The target was a protein annotated as DNA polymerase subunit beta, from an Acidobacteriota bacterium. Its binding site comprised one face of a helix, a neighbouring strand and the loop between them.

Target sequence: MDALPPLIAGKLPEVRALCEKYHVKRLGVFGSVAKGTFDPERSDIDFVVEFDEDPTNTRYGWGGRLLAILSDLENVFGRKVDVVERRAIENPYFHQVLALTERPVYERTRAA

The starting design, a 70-residue minibinder: PSKQDMIDVIVNSLKKYLPKEVNERRARAAARGLSNTTVYDMYTVLMEALRMGEGVPEILEIILKILNNQ

Predicted structure:
């Protein structure tokens, strides 16, 4: 079981609340955070998100949820974050980076 | 489009839809300090809202919130 960096692990309750708020199906971290090359003083946190098919916030749409969770995650962690929507990734190199480095943070359980 | 092109679209849209809320110079400076990934996220989400004709002011409010947090 791959451990999350303490920076992220210490905020899991807040991150889970955001994932529920925005109907996230799964959220992962990747890049320097997941590879152990993360510099706590300098590095952005890279998230990859997949949203559920829930239509509940039609005013923002799926794109609006991406920007909103980005804003809230920056507030939670007190630093810049990047958020990439998994379904929008077309670059095969990027898919390869995710396959090698992604660590799960949140996954919705249907039976919960 | 280049990062500068995307920033131009974002800031020009803020000026059009939220003219009383945006400071153009601050918005441009904040946007240039964002990662390419975040600027691309803002740009693509905004372009989709513009294409659909729905949610443009709401998207721009979120964009402005992110920019003002810089």
């Amino acid at each position: 079981m791959d451990a999350l960096p303490p920076l992220i692990a210490g905020k899991l309750p807040e991150v889970r609340a955001l994932c529920e708020k925005y109907h996230v199906k799964r959220l992962g971290v990747f890049g320097s955070v997941a590879k152990g090359t993360f510099d706590p003083e300098r590095s952005d946190i890279d998230f990859v998100v997949e949203f559920d098919e829930d239509p509940t916030n039609t005013r923002y749409g799926w794109g609006g949820r991406l920007l909103a969770i980005l804003s809230d995650l920056e507030n939670v962690f007190g630093r810049k974050v990047d958020v990439v929507e998994r379904r929008a990734i077309e670059n095969p190199y990027f898919h390869q980076v995710l396959a090698l480095t992604e660590r799960p943070v949140y996954e919705r359980t249907r039976a919960a | 489009p280049s990062k500068q092109d995307m920033i131009d679209v974002i800031v020009n849209s803020l000026k059009k839809y939220l003219p009383k809320e945006v400071n153009e110079r601050r918005a441009r400076a904040a946007a240039r300090g964002l990662s390419n990934t975040t600027v691309y996220d803002m740009y693509t989400v905004l372009m989709e809202a513009l294409r659909m004709g729905e949610g443009v002011p709401e998207i721009l409010e979120i964009i402005l919130k992110i920019l003002n947090n810089q």

On the target, the helical stretch from R59 to N75 presented leucines and glycines flanked by polar side chains, while the loop carried K80 and the strand ran from V81 to V84. All structures and mutational effects described here came from computational prediction, not from experiment. Each mutant was made from the best binder so far, called the template, and compared with it.

## Mutant 1: M42→N/I62→Y

In the binder, M42 of helix 3 grazed target L67, and I62 of helix 4 packed against target Y60, L67 and A68. The pair of mutations was predicted to reduce binding. No reliable pose emerged. A bulky ring or the loss of methionine's hydrophobic surface could have been responsible, but the two effects could not be separated.

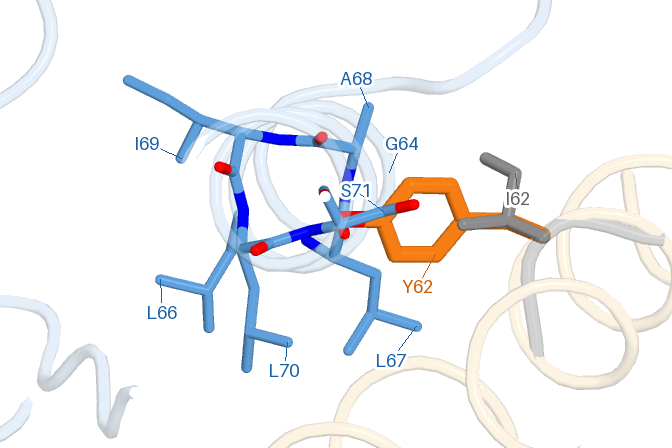
I62→Y overlaid on the earlier pose near target L67 and A68, with the old side chain gray, the new one orange and target residues blue. Here and below, any dashes link polar atoms that lie close in one sampled model; the discussion ignores those that don't recur across predictions.

## Mutant 2: I62→K

The same isoleucine, lying against target Y60, L67 and A68, was changed alone to lysine. Modelled binding got worse, and the binder could not be placed with confidence. In this template, a flexible, charged side chain apparently could not replace the isoleucine's packing.

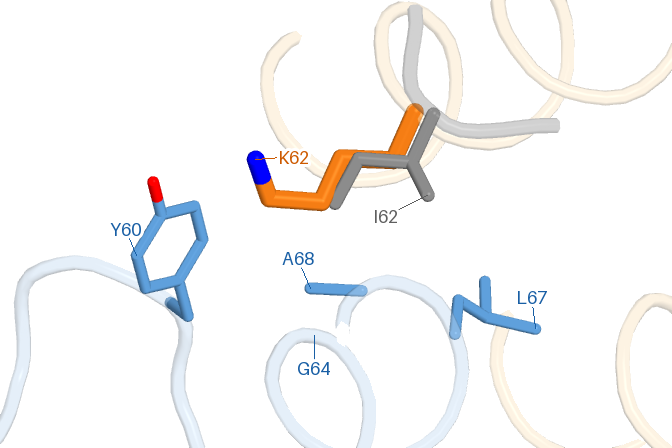
I62→K beside target Y60, G64, L67 and A68.

## Mutant 3: L34→D

Binder L34, in the loop before helix 3, made only marginal contact with target K80. The aspartate variant was predicted to lose affinity. Although an acid near a lysine might seem favorable, no dependable pose resulted. The leucine may have supported the binder's own loop, a role its target contacts would not reveal.

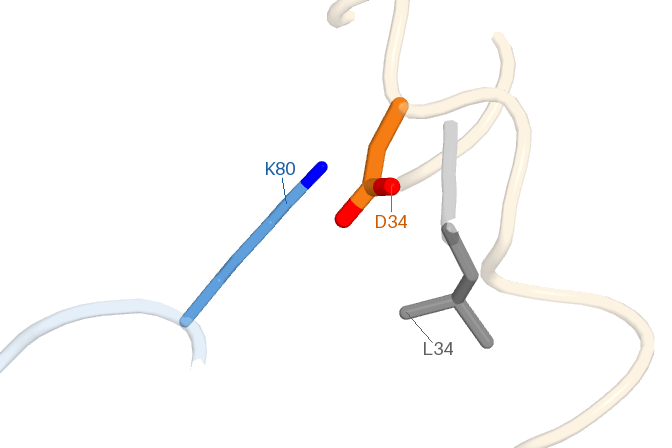
L34→D overlaid on the earlier pose, with target K80.

## Mutant 4: E58→R

E58, in binder helix 4, formed a salt bridge with target R59 and packed against both R59 and Y60. The prediction for arginine was reduced binding. The pose became uncertain, plausibly because charge reversal replaced an attractive pair with two repelling arginines.

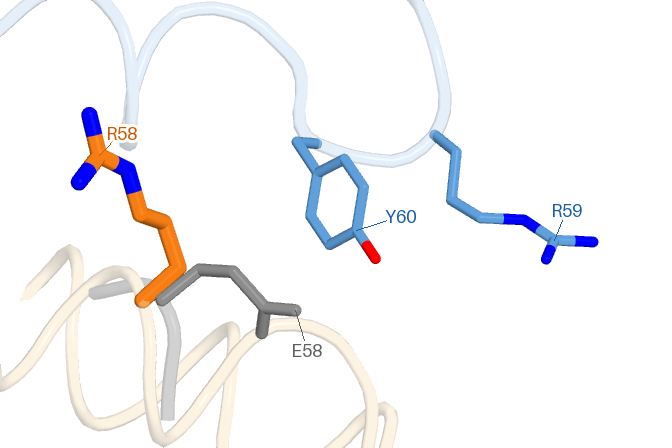
E58→R with target R59 and Y60.

## Mutant 5: N23→D/D41→N

Binder N23 lay in a loop without steady target contact, while D41 of helix 3 rested on target L66. With both mutated, predicted binding improved, and this mutant became the template.

D23 still made no steady contact. N41 retained L66 and added a hydrogen bond to the backbone of target V83. An amide can donate a hydrogen bond where a carboxylate cannot, making N41 the likelier contributor, although neither mutation was tested alone.

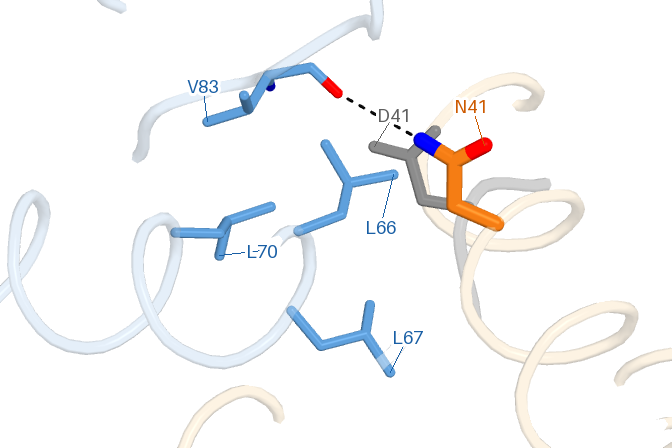
D41→N among target L66, L67, L70 and V83.

## Mutant 6: N41→T

The binder's new asparagine touched target L66 and hydrogen-bonded to the V83 backbone. The threonine variant was expected to lose affinity. It preserved the packing but not the hydrogen bond, suggesting that its shorter side chain could not reach the strand and that this bond mattered.

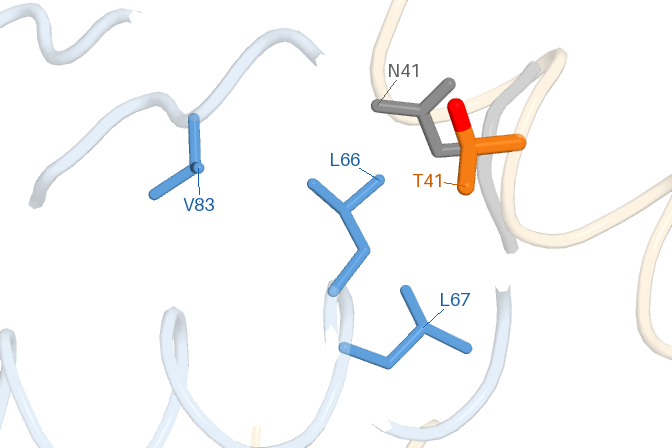
N41→T with target L66, L67 and V83.

## Mutant 7: I66→Q

I66, in binder helix 4, packed against target L67, L70 and S71. Glutamine was predicted to reduce binding sharply. No credible pose remained. A polar amide pressed against leucines would give up water without finding hydrogen-bond partners, which probably explained the cost.

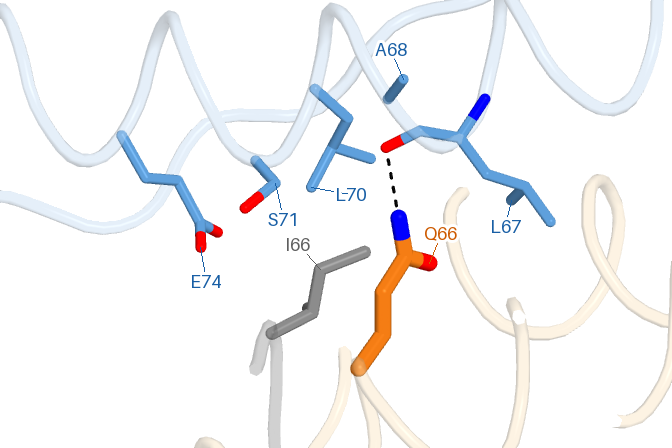
I66→Q facing target L67, L70 and S71.

## Mutant 8: V45→I

Binder V45, in helix 3, sat against target G63 and L67. With isoleucine there, computed binding got better, and the mutation was carried forward. The contact partners were unchanged. Glycine leaves room on a helix surface, and the extra methylene group probably filled that space more snugly.

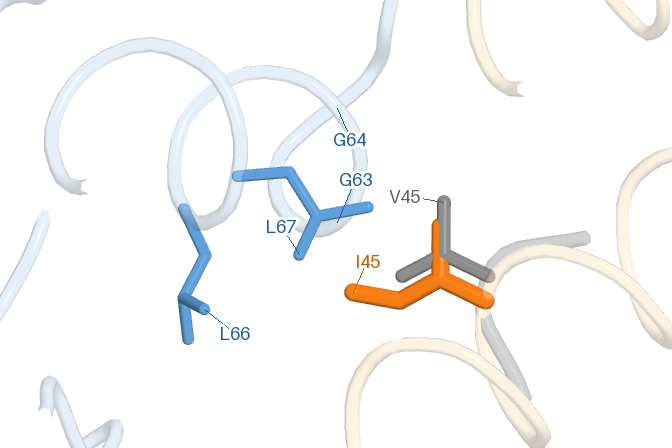
V45→I against target G63, G64, L66 and L67.

## Mutant 9: E58→G/I62→V

In binder helix 4, E58 paired with target R59 and touched Y60, while I62 packed on target Y60, L67 and A68. This variant was predicted to lose much affinity. It had no reliable pose. Glycine removed the acid and may have loosened the helix, while valine offered less packing surface; their separate shares were unknown.

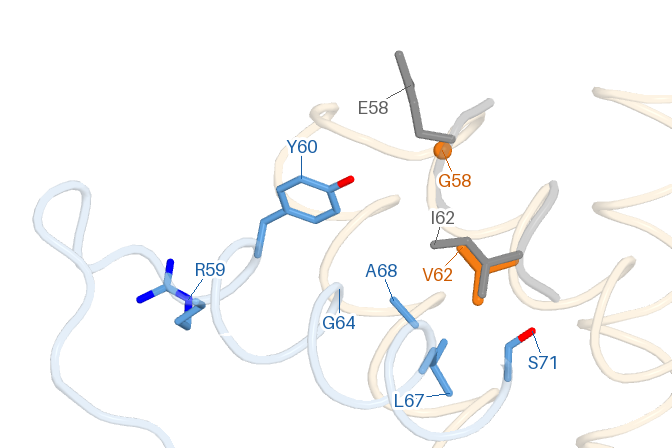
E58→G/I62→V with target R59, Y60, L67 and A68.

## Mutant 10: S35→K/Q70→N

Binder loop residue S35 hydrogen-bonded to target D82, and the terminal Q70 brushed target E74 and K80. The prediction was a large drop in binding.

Yet K35 formed salt bridges with target D44 and D46 and packed on D44 and D82, N70 packed on target K80, and binder T37 gained a hydrogen bond to D82. These contacts did not explain the drop, though losing the serine's hydrogen bond may have contributed.

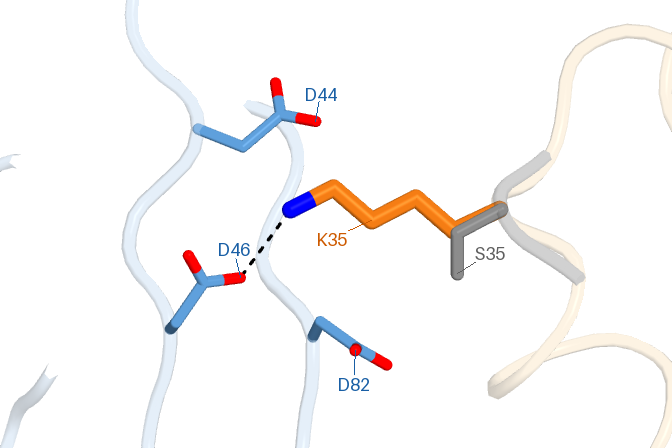
S35→K with target D44, D46 and D82.

## Mutant 11: N69→Q

N69, at the end of binder helix 4, only just reached target E74 and N75. On mutation to glutamine, modelled binding improved, giving a new template. Q69 hydrogen-bonded to target S71 and E74 and packed against S71. The longer side chain seemingly brought the same amide within reach of polar partners.

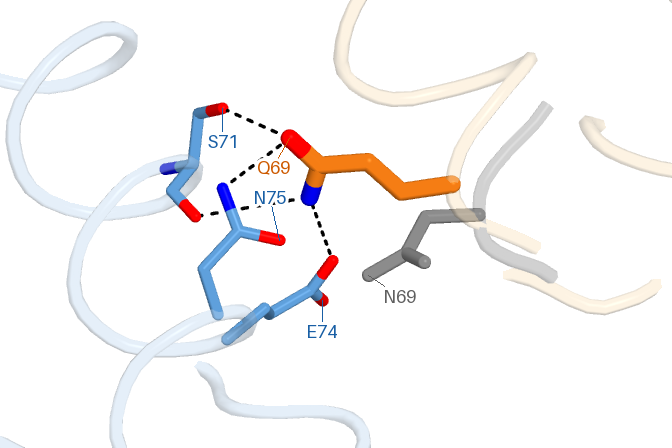
N69→Q with target S71, E74 and N75.

## Mutant 12: I45→R

Binder I45 now lay against target G63, L66 and L67. The arginine variant was predicted to lose affinity. R45 kept the leucine contacts and reached target E85 to form a salt bridge, but no longer packed on G63. The ion pair evidently did not compensate for a compact hydrophobic fit over the glycine.

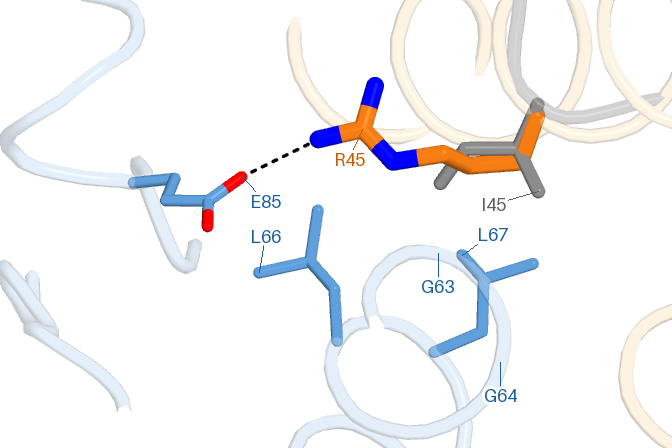
I45→R with target G63, L66, L67 and E85.

## Mutant 13: I59→L

I59, in binder helix 4, skimmed target Y60, G64 and L67. Leucine was predicted to leave binding about the same, so the template was retained. L59 lightly touched G64 and L67, and binder M42 gained packing on L67. This peripheral position appeared to tolerate either isomer.

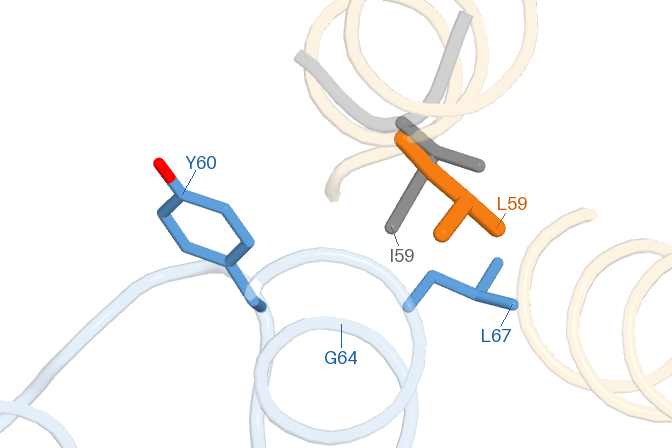
I59→L near target Y60, G64 and L67.

## Mutant 14: E58→D/I62→K

In this template, binder E58 only grazed target R59, while I62 packed on target Y60, G64, L67 and A68. With the two mutations together, predicted binding got better, and both were carried forward.

D58 made a salt bridge with R59. K62 lost Y60 but lay against G64, L67 and A68, presumably through its aliphatic stem. Binder I59 gained packing on L67 as binder I63 lost it. Since I62→K alone had been unfavorable in mutant 2, its effect appeared to depend on context, whether D58 or the mutations adopted in between.

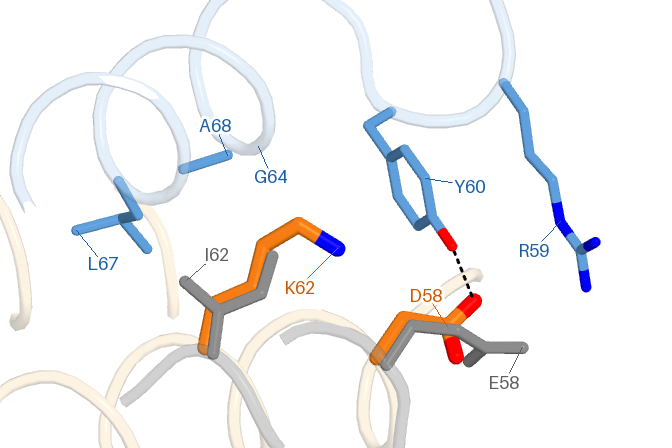
E58→D/I62→K with target R59, Y60, G64, L67 and A68.

## Mutant 15: V9→F/N36→D

Neither V9, in binder helix 1, nor N36, in helix 3, steadily touched the target. The variant was expected to keep roughly the template's affinity and was not adopted. Both new residues also lacked steady contacts, a likely reason for the neutral result, although binder N41 lost its packing on target L66.

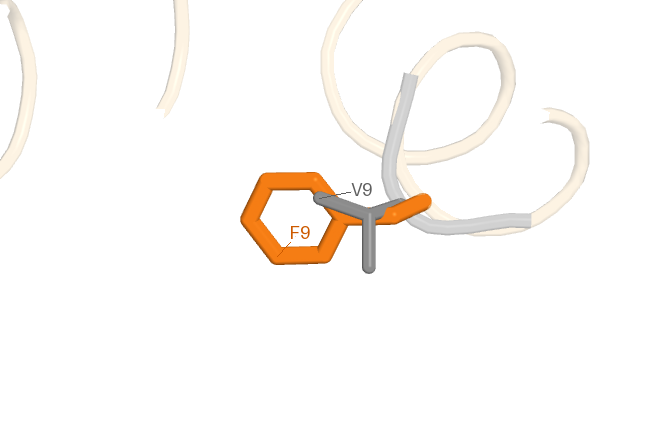
V9→F, with no target residue close enough to be drawn.

## Mutant 16: N68→D/Q69→N

In binder helix 4, N68 had no steady target contact, whereas Q69 hydrogen-bonded to target S71 and E74. The pair was predicted to reduce binding. D68 remained out of contact, N69 merely brushed target S71, E74 and N75, and binder Q70 lost a hydrogen bond to E74. The result agreed with mutant 11 in pointing to glutamine's reach, though an effect of D68 could not be excluded.

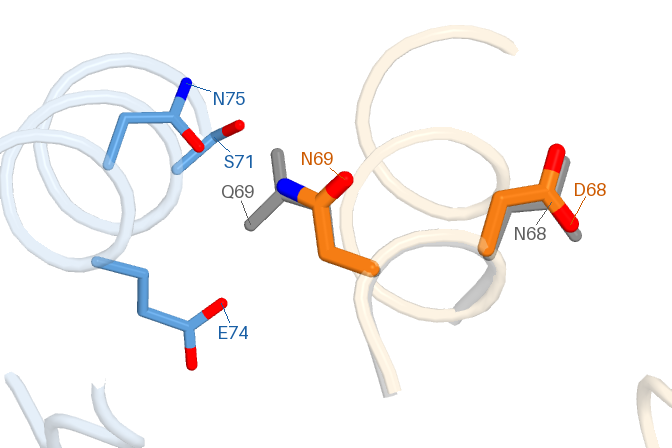
N68→D/Q69→N with target S71, E74 and N75.

## Mutant 17: K62→H/I63→L

Binder K62 packed on target G64, L67 and A68, and its neighbour I63 lightly touched L67. Here computed binding became much worse, with no trustworthy pose. Histidine's ring may have fitted poorly against the target helix, as tyrosine's might have in mutant 1, but each came with a second mutation.

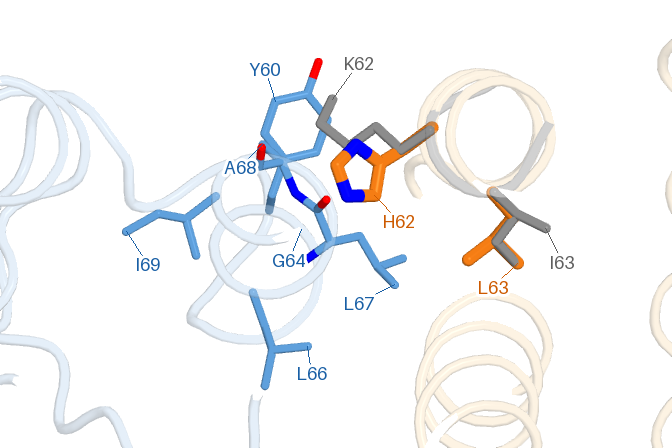
K62→H/I63→L overlaid on the earlier pose, with target G64, L67 and A68.

## Mutant 18: V9→F

Binder V9, which had no steady target contact, was now mutated alone. The variant was predicted to keep about the same affinity, and the template stood. F9 likewise stayed clear of the target, suggesting that this position had little part in recognition.

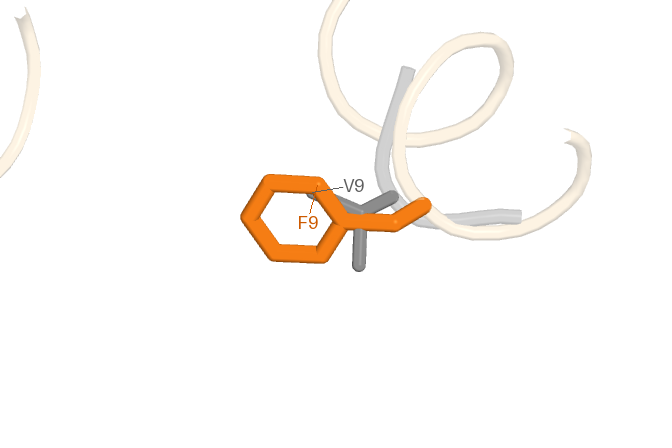
V9→F alone, with no target residue near enough to be shown.

## Mutant 19: G33→W/N41→Y

G33, in binder helix 2, made a backbone hydrogen bond to target K80, while N41 packed on target L66 and bonded to the V83 backbone. The prediction was greatly reduced binding. No well-defined pose was found. Either large aromatic could have crowded the close approach to the target's loop and strand, and tyrosine also removed the hydrogen-bonding amide.

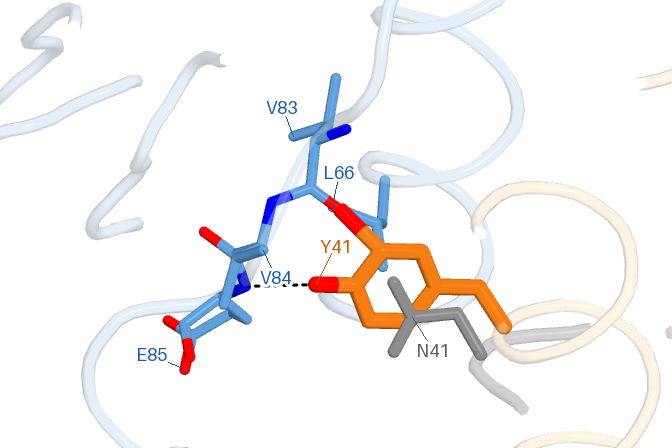
N41→Y with target L66, V83, V84 and E85.

## What the target favored

The best design was mutant 14, which carried N23→D/D41→N/V45→I/E58→D/I62→K/N69→Q. It had a confidently modelled interface and was predicted to bind far better than the starting design.

Final sequence: PSKQDMIDVIVNSLKKYLPKEVDERRARAAARGLSNTTVYNMYTILMEALRMGEGVPDILEKILKILNQQ

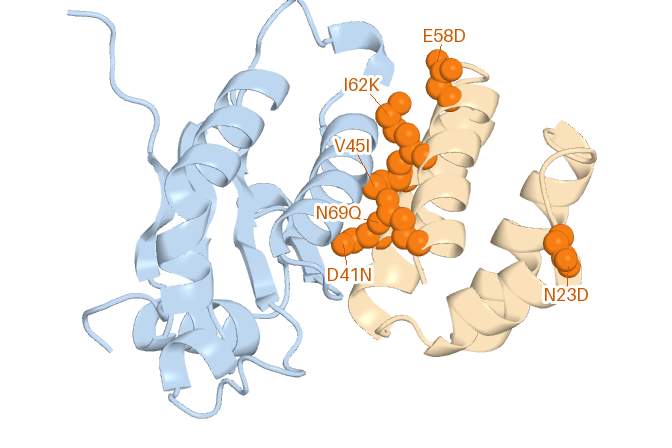
The final complex, with the target pale blue, the binder pale orange and the side chains that differ from the start as orange spheres.

The predictions favored a hydrophobic core centred on target L67. Binder I45 covered target W62, G63 and L67, and binder I66 met target L67, L70 and S71; both positions suited a branched aliphatic side chain. Binder position 59 accepted isoleucine or leucine. Position 62 needed to pack along target G64, L67 and A68, and lysine served there only in the later background containing D58.

Around this core, the predictions favored polar groups of suitable length and charge: an acid at binder position 58 for target R59, asparagine at 41 for the target V83 backbone, and glutamine at 69 for target S71 and E74. The binder's small G33, S35 and T38 held target K80 and D82 throughout the templates' starting and final forms, though none was tested alone.

The models disfavored glutamine at binder position 66, arginine at 45 or 58, aspartate at 34 and shorter side chains at 41 or 69. Rings at 33, 41 and 62 also warranted caution, on the weaker evidence of paired mutations. New salt bridges were no guarantee of better predicted binding when they came at the expense of close packing or an existing hydrogen bond.